# Editing an antibody Fv against a STAS domain-containing protein

The target was a STAS domain-containing protein from Oceanospirillaceae.

Target sequence: MSVPTLTADGSNRALLRGDLTLATVTPLARRGCCLISAAEDSWTVDMSGVEQVSSAAVALLLNWYRYCQQRELTLSIVAMPERLRPILAISDLQPLFEPLLTPSQ

Starting Fv, numbered sequentially along each chain: VH: QVQLQQSGAELMNPGASVKISCKSTGYTLKYEFMEWVKQRPGHGLEWMGEIFAGIEVLNHNEKFKGKAIFTADASSNTAYMELSSLTSEDSAVYYCAREALIPRFNEYYWGQGTLVTVSA VL: DVLMTQTPLSLPVSLGDQASISCRSSQTDPDPPNSDLLEWYLQKPGQSPKLLIYKASKRASGVPDRVSGSGSGTDFTLKISRVEAEDLGVYYCFQYDPFTYTFGGGTKLEIK

Predicted complex (target, then binder):
């Protein structure tokens, strides 16, 4: 079981790692909101280190998206795990998330 | 025209439960948070919590955790709040209010309110 | 745990007066320190609240220029430059930084 982390990588970017479960989303949501509060124009979450995902991961991303919108920032998501795509499809959330996805560099 | 239509007034016995509905017309709830707000007579507004209808993302005011349960049915454009173990302190007008995630519509709509009266 | 204190509780005015309402957060270490995630609402008798100001200073659609908001961090102000009858009612501030989500206690704007 990987302990999840969200680590700043500059003022506009963060690295998300580990397993995203119901038990971990609230602390990660707070940590992300703290990092977003310091960002300007955009904030990027890199999910390349994410291992296990569930609908809790979608809820986490929604909370960060909402906060970015409230702060008039653009959210970008890099390397979103393919395992999240069926969850988005079932919930009909693809149109909301598709514009946020950024190809890996 | 966007409207939030809430279910009608309720007269309830202590200890009972009540479920209030809030139906959106004119817009889909799919990409929105629905807020719930309590207003007791002679008191101000009190934020209770919210739900995102698409995947039931919930945020609660800790004061109402265990008192209020929020649910939603995105296909019927209806959000619900259930209050349990009713006491006289639960007598209030309850509002639903809509917050859109799409930036071009900074539209905040409130339902008309639902009066809940818990008999003594 | 965050309280929003509004002053005054009641503000009697004559039509045409300037009105000023203050809202202060009990948050001792706001993040960011100059946060502006604050809304102002007006509730008239028998009606639902109506949004006037968001993000501390931005007017909602249909809100006249005589209504303005300012402030950041922990101290916020709503001003009405020339009070009209349609401005009467109870004003509430609402802080909406994540994990705060708190209304102020309200300020009744009423005729002297």
């Amino acid at each position: 079981m990987s302990v999840p982390t969200l680590t700043a990588d500059g003022s506009n970017r963060a690295l998300l790692r580990g397993d995203l479960t119901l038990a971990t989303v609230t602390p990660l949501a707070r940590r992300g909101c703290c990092l977003i509060s310091a960002a300007e124009d955009s904030w990027t979450v890199d999910m390349s280190g994410v291992e296990q995902v569930s609908s809790a991961a979608v809820a986490l991303l929604l909370n960060w998206y909402r906060y970015c919108q409230q702060r008039e920032l653009t959210l970008s998501i890099v390397a979103m795990p393919e395992r999240l795509r069926p969850i988005l499809a079932i919930s009909d959330l693809q149109p909301l998330f598709e514009p946020l996805l950024t190809p890996s560099q | 025209q966007v409207q939030l239509q809430q279910s009608g007034a309720e007269l309830m016995n202590p200890g009972a439960s009540v479920k209030i509905s809030c139906k959106s017309t004119g817009y889909t709830l799919k990409y929105e948070f629905m807020e719930w707000v309590k207003q007791r007579p002679g008191h101000g507004l009190e934020w209770m919590g919210e739900i995102f209808a698409g995947i039931e993302v919930l945020n609660h005011n800790e004061k109402f955790k265990g008192k209020a349960i929020f649910t939603a049915d995105a296909s019927s454009n209806t959000a619900y709040m259930e209050l349990s173990s009713l006491t006289s302190e639960d007598s209030a007008v309850y509002y639903c209010a809509r917050e859109a995630l799409i930036p071009r519509f900074n539209e905040y709509y409130w339902g008309q309110g639902t009066l809940v009266t818990v008999s003594a | 745990d965050v309280l929003m204190t509004q002053t005054p509780l009641s503000l009697p005015v004559s039509l045409g007066d300037q009105a000023s309402i203050s809202c202060r957060s009990s948050q001792t270490d706001p993040d960011p320190p100059n946060s502006d995630l604050l809304e102002w609402y007006l509730q008239k008798p028998g009606q639902s609240p109506k949004l006037l100001i968001y993000k501390a200073s931005k007017r909602a659609s249909g809100v006249p220029d005589r209504v303005s908001g300012s402030g950041s961090g922990t101290d916020f102000t709503l001003k009405i430059s020339r009070v009209e009858a349609e401005d009467l009612g109870v004003y509430y501030c609402f802080q909406y930084d994540p994990f705060t989500y708190t209304f102020g206690g309200g300020t009744k704007l009423e005729i002297k």

All structures and outcomes here were computed by modelling the complex, and none was measured.

## Step 1: VL P33->D

VL P33, in CDR-L1, had no steady contact with the target. With aspartate there, predicted binding was diminished. The new residue made no steady contact either, but the pose shifted: VL D29 gained a salt bridge to target R30, while VL P32 left target S37. Proline restricts the backbone, so it may have been shaping the loop. The starting design remained the baseline.

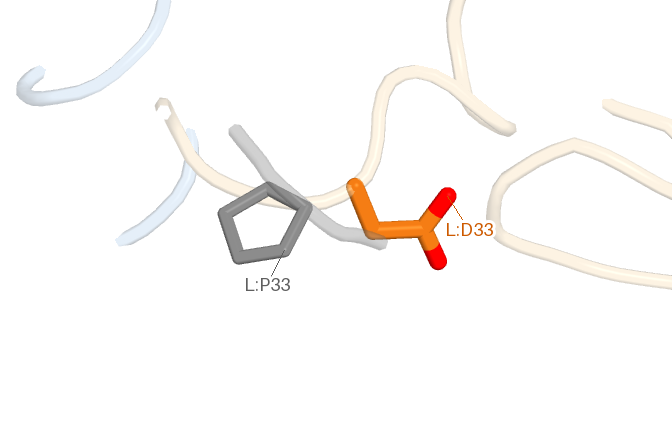
VL P33->D, with the old binder laid onto the new pose, the old side chain gray and the new one orange; target residues, blue in close-ups, are too distant to be drawn here. Throughout, dashed lines are the polar contacts of just the one model drawn; the text counts only contacts that most of the models share.

## Step 2: VH F33->L, VL S35->A and VL L37->F

VH F33 (CDR-H1) lay against target R66. In CDR-L1, VL L37 touched target Y67 and Q70, and VL S35 had no steady partner. Binding-wise, the variant was predicted to be severely impaired. It could not be placed reliably on the target, so its contacts offered no explanation, and no single edit could be blamed.

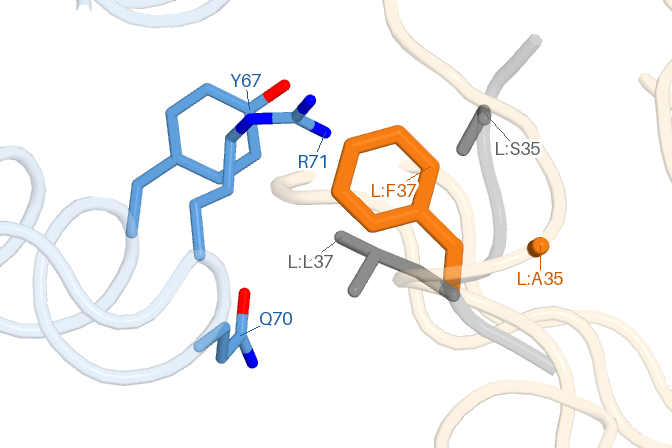
VL L37->F and S35->A near target Y67, Q70 and R71, with the variant laid onto the earlier design's pose.

## Step 3: VL P98->L

VL P98, in CDR-L3, nestled against target C33 and Y67. The model marked the leucine variant as probably a much worse binder. Again, no reliable pose emerged. Leucine is also hydrophobic, which suggests that proline's compact ring or its hold on the backbone mattered.

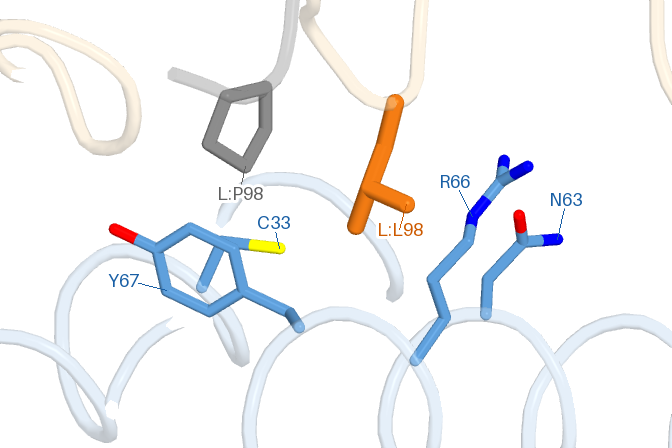
VL P98->L with target C33, N63, R66 and Y67.

## Step 4: VH Y31->T

VH Y31, in CDR-H1, hydrogen-bonded to the backbone of target D92 and touched target L93. The threonine variant was predicted to bind more favorably than the baseline.

Threonine made no steady contact, and a few others disappeared, including the backbone hydrogen bond from VH L101 to target Q69. However, CDR-H2 gained ground: VH E56 reached target L22, and VH L58 met target V25 and A59. Removing the bulky ring may have let VH settle against this hydrophobic patch. The variant became the baseline.

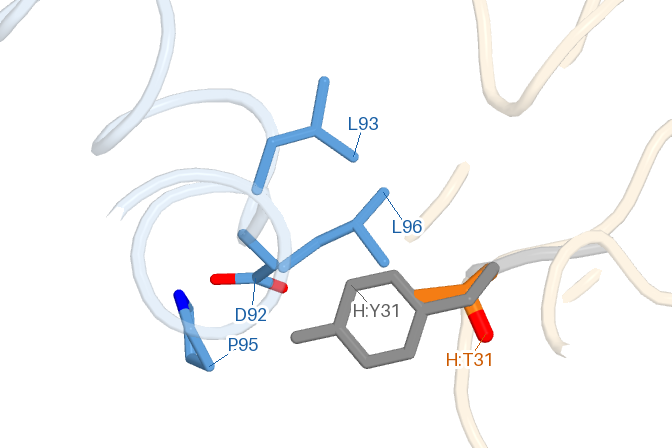
VH Y31->T with target D92, L93, P95 and L96.

## Step 5: VH V57->L, VL P32->I and VL P33->D

VL P32 (CDR-L1) now rested on target R71, while VH V57 (CDR-H2) and VL P33 lacked steady contacts. With these edits, predicted binding appeared essentially unaffected.

VH L57 reached target A59, and VL I32 lay against target R30, C33 and C34. VL D33 formed a salt bridge with target R71 and backbone hydrogen bonds to target S37, Y67 and R71. Meanwhile, the CDR-H2 contacts gained in step 4 were lost, so gains and losses may have cancelled. The baseline stayed.

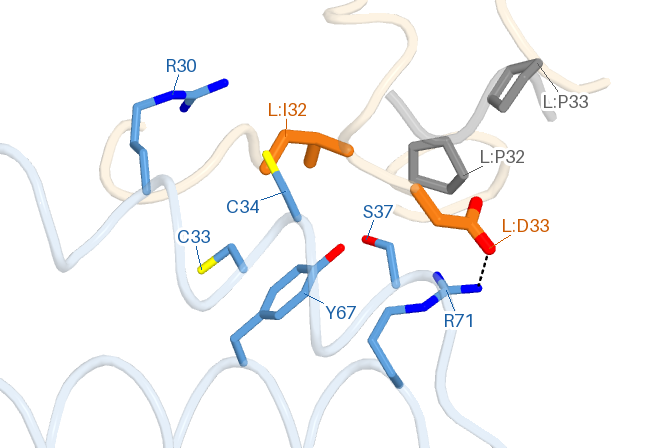
VL P32->I and P33->D with target R30, C33, C34, S37, Y67 and R71, the old binder laid onto the new pose.

## Step 6: VH F33->S, VH F105->Y and VL D31->N

VH F33 touched target R66, VH F105 (CDR-H3) touched target Q70, and VL D31 (CDR-L1) grazed target C34, S37 and Y67. Computed binding was heavily impaired.

VH S33 hydrogen-bonded to target R66, VH Y105 stayed on target Q70, and VL N31 gained backbone hydrogen bonds to target S37 and R71. Yet VH E35 and E99 both lost their salt bridges to target R66. The missing ring may have helped position that arginine, although the edits were not tested separately.

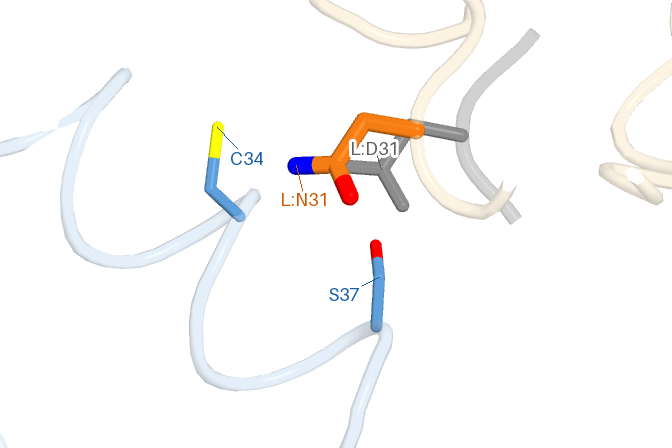
VL D31->N with target C34 and S37.

## Step 7: VL P33->D with VH T31 in place

VL P33 still had no steady partner in the baseline. This time, its replacement was predicted to give a far worse binder. Aspartate again found no steady contact, the pose shifted, and VH E56 and L58 left target L22, V25 and A59. The salt bridge from step 5 apparently depended on the accompanying edits.

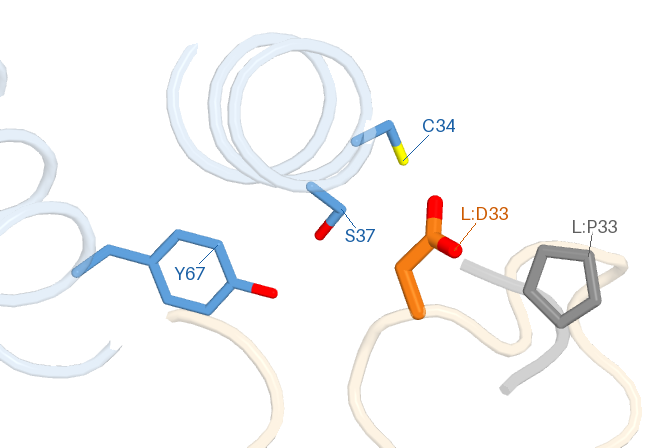
VL P33->D with target C34, S37 and Y67, the old binder laid onto the new pose.

## Step 8: VH E99->Q

VH E99, in CDR-H3, formed a salt bridge with target R66. In complex with the target, the glutamine variant was computed to bind more favorably than the baseline.

Glutamine held the same arginine through a hydrogen bond, and no other contacts changed. VH E35 and E50 already paired with target R66, so another carboxylate may have added repulsion and the cost of burying a charge. A neutral amide of similar size would ease both. This edit joined the baseline.

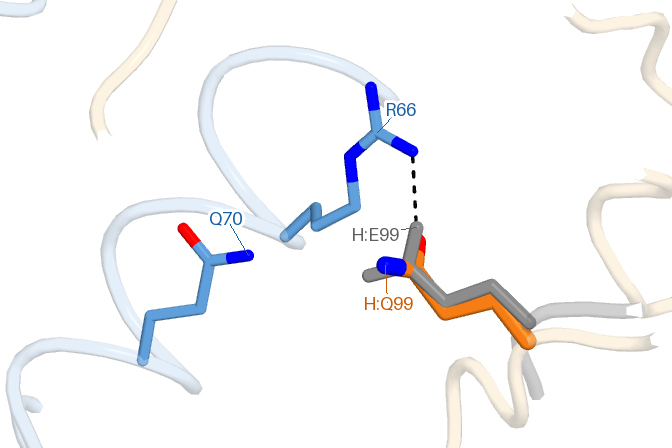
VH E99->Q with target R66 and Q70.

## Step 9: VL K55->R

VL K55, in CDR-L2, lay against target E72. With arginine in its place, predicted binding was sharply diminished.

Arginine made a salt bridge to target E72 and a hydrogen bond to the backbone of target Q70. But the pose shifted, taking VH E56 off target L22 and VH L58 off target A59 and L60. Accommodating the larger charged group may have cost more than its new bonds returned.

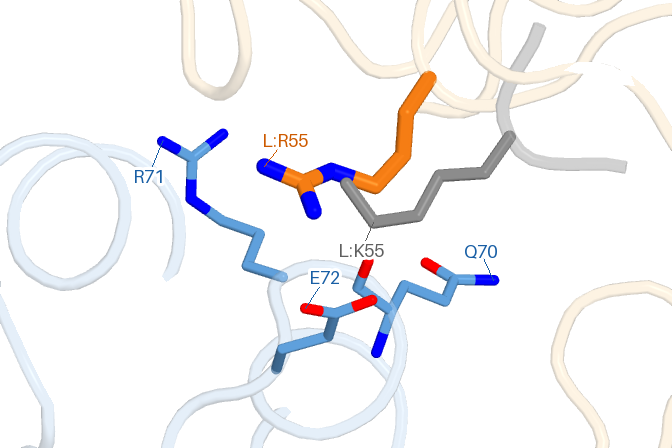
VL K55->R with target Q70, R71 and E72.

## Step 10: VL D31->E, VL P32->I and VL P33->D

VL D31 brushed target C34, S37, Y67 and R71, VL P32 rested on target S37 and R71, and VL P33 had no steady contact. The variant's modelled binding was greatly impaired.

VL E31 paired with target R31, VL I32 touched target R30 and C34, and VL D33 stayed unengaged. Further salt bridges formed to target R30 and R71, but the pose moved and the same CDR-H2 contacts were lost as in step 9. Exposed charge pairs compete with water, which may explain why they did not compensate.

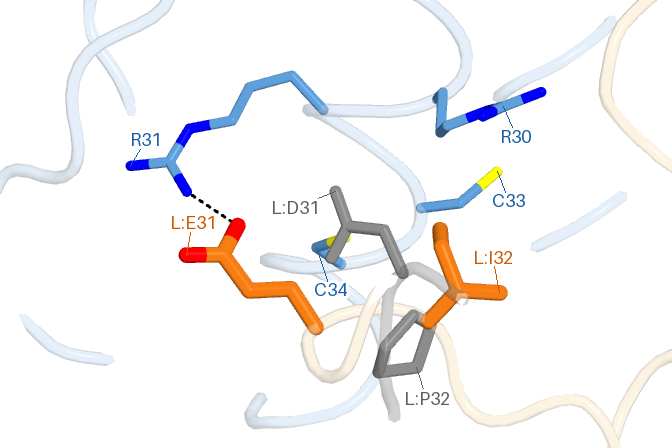
VL P32->I and D31->E with target R30, R31, C33 and C34, the old binder laid onto the new pose.

## Step 11: VL Y96->P

VL Y96, in CDR-L3, leaned on target Q70. The prediction pointed to a much poorer binder. Proline hardly reached target Q70, and VH L58 left target L60, although VL F99 picked up target C33 and C34. Losing the aromatic surface and constraining the backbone could both have contributed.

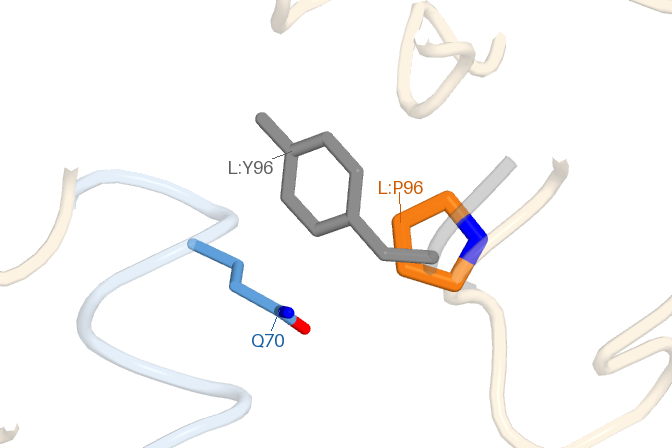
VL Y96->P with target Q70.

## Step 12: VH F33->W, VH I102->L and VL F99->W

VH F33 contacted target R66, VH I102 (CDR-H3) contacted target L96, and VL F99 (CDR-L3) covered target A29 and R30. This variant was predicted to bind less favorably than the baseline.

VH W33 stayed on target R66, VH L102 only skimmed target R66 and Q69, and VL W99 touched target A29, A59 and N63. The pose shifted, displacing VH E56 and L58 from target L22, A59 and L60. The larger rings may have crowded the interface, but their effects were not isolated.

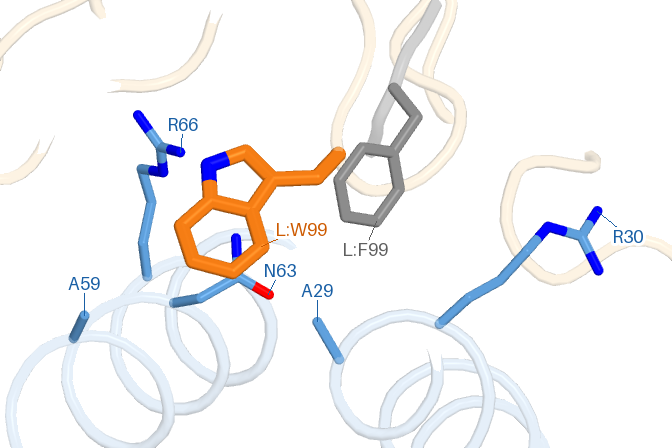
VL F99->W with target A29, R30, A59, N63 and R66.

## Step 13: VL L37->I

VL L37 sat against target Y67 and Q70. With isoleucine there, computed binding fell steeply. The new side chain made only glancing contact with target Y67, Q70 and R71, and the pose shifted at the expense of VH E56 and L58. Isoleucine branches nearer the backbone, so the site probably depended on leucine's shape as well as its hydrophobicity.

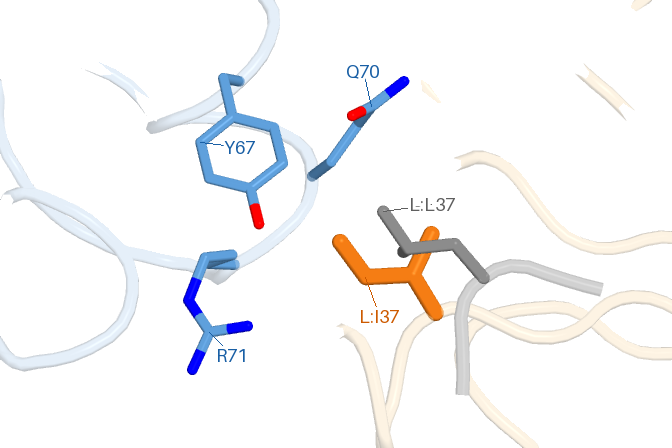
VL L37->I with target Y67, Q70 and R71.

## Step 14: VH F33->Y, VH A100->S and VL T100->L

VH F33 lay on target R66, while VH A100 (CDR-H3) and VL T100 (CDR-L3) had no steady contacts. Binding-wise, the variant was predicted to be improved.

VH Y33 kept a ring against the arginine, and neither of the other new residues engaged the target steadily. Nearby, VH I55 gained contacts with target V58 and L62. Subtle repacking may have helped, but no single edit could be credited. All three entered the baseline.

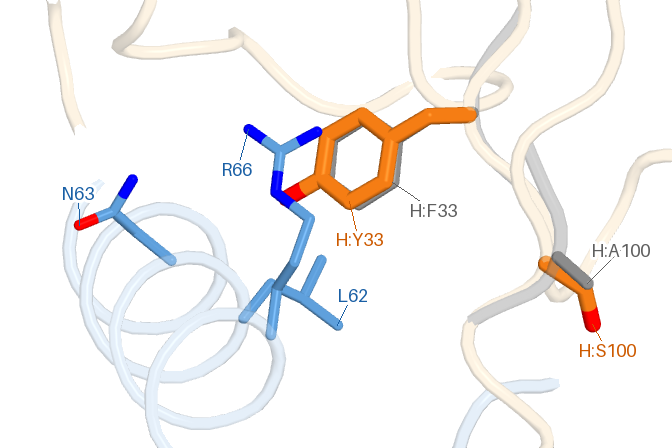
VH F33->Y and A100->S with target L62, N63 and R66.

## Step 15: VL K55->T

VL K55 now hydrogen-bonded to the backbone of target Q70. The threonine variant was modelled as probably a far worse binder. It scarcely touched target Q70, presumably being too short to make that bond. Together with step 9, this suggested that the site suited lysine's reach and slender shape.

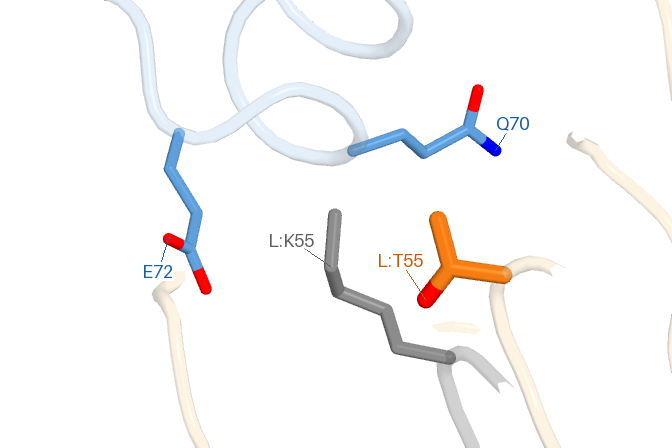
VL K55->T with target Q70 and E72.

## The resulting design

The best design came from step 14 and carried VH Y31->T, F33->Y, E99->Q and A100->S, plus VL T100->L. It had a confidently modelled interface and was predicted to bind far better than the starting Fv.

Final sequence: VH: QVQLQQSGAELMNPGASVKISCKSTGYTLKTEYMEWVKQRPGHGLEWMGEIFAGIEVLNHNEKFKGKAIFTADASSNTAYMELSSLTSEDSAVYYCARQSLIPRFNEYYWGQGTLVTVSA VL: DVLMTQTPLSLPVSLGDQASISCRSSQTDPDPPNSDLLEWYLQKPGQSPKLLIYKASKRASGVPDRVSGSGSGTDFTLKISRVEAEDLGVYYCFQYDPFLYTFGGGTKLEIK

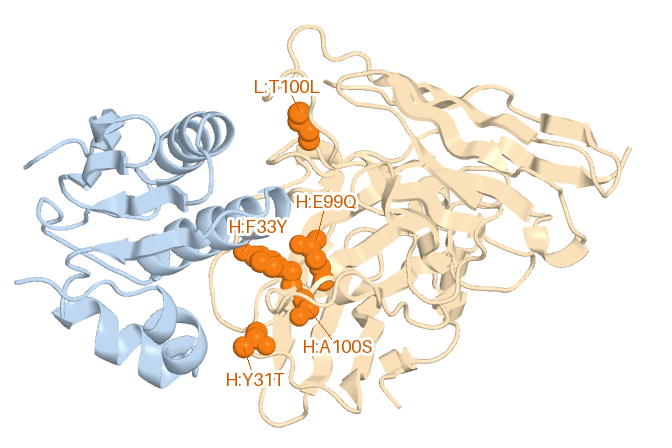
The final complex, with the target pale blue, the binder pale orange and side chains that differ from the start as orange spheres.

## What this target wants from a binder

The predictions favored surrounding target R66 with a mixed set of partners: carboxylates at VH E35 and E50, neutral hydrogen-bonding groups at VH Q99 and VL Y101, and packing from VH Y33 and L101. Phenylalanine or tyrosine appeared suitable at VH 33, though that position was never changed alone.

They also favored hydrophobic CDR-H2 side chains, VH F52, I55 and L58, across target V25, V58, A59, L60, L62 and L93, with the smaller threonine preferred to tyrosine at VH 31. At the edges, VH K30 and VL K58 supplied positive charges for target D92 and E72.

In VL, the models favored keeping L37, K55 and Y96 around target Q70, P98 against target C33 and Y67, and P33 in CDR-L1. They argued against replacing those prolines in isolation, assuming that similar side chains were interchangeable, or adding salt bridges that came with a shifted pose and lost CDR-H2 packing.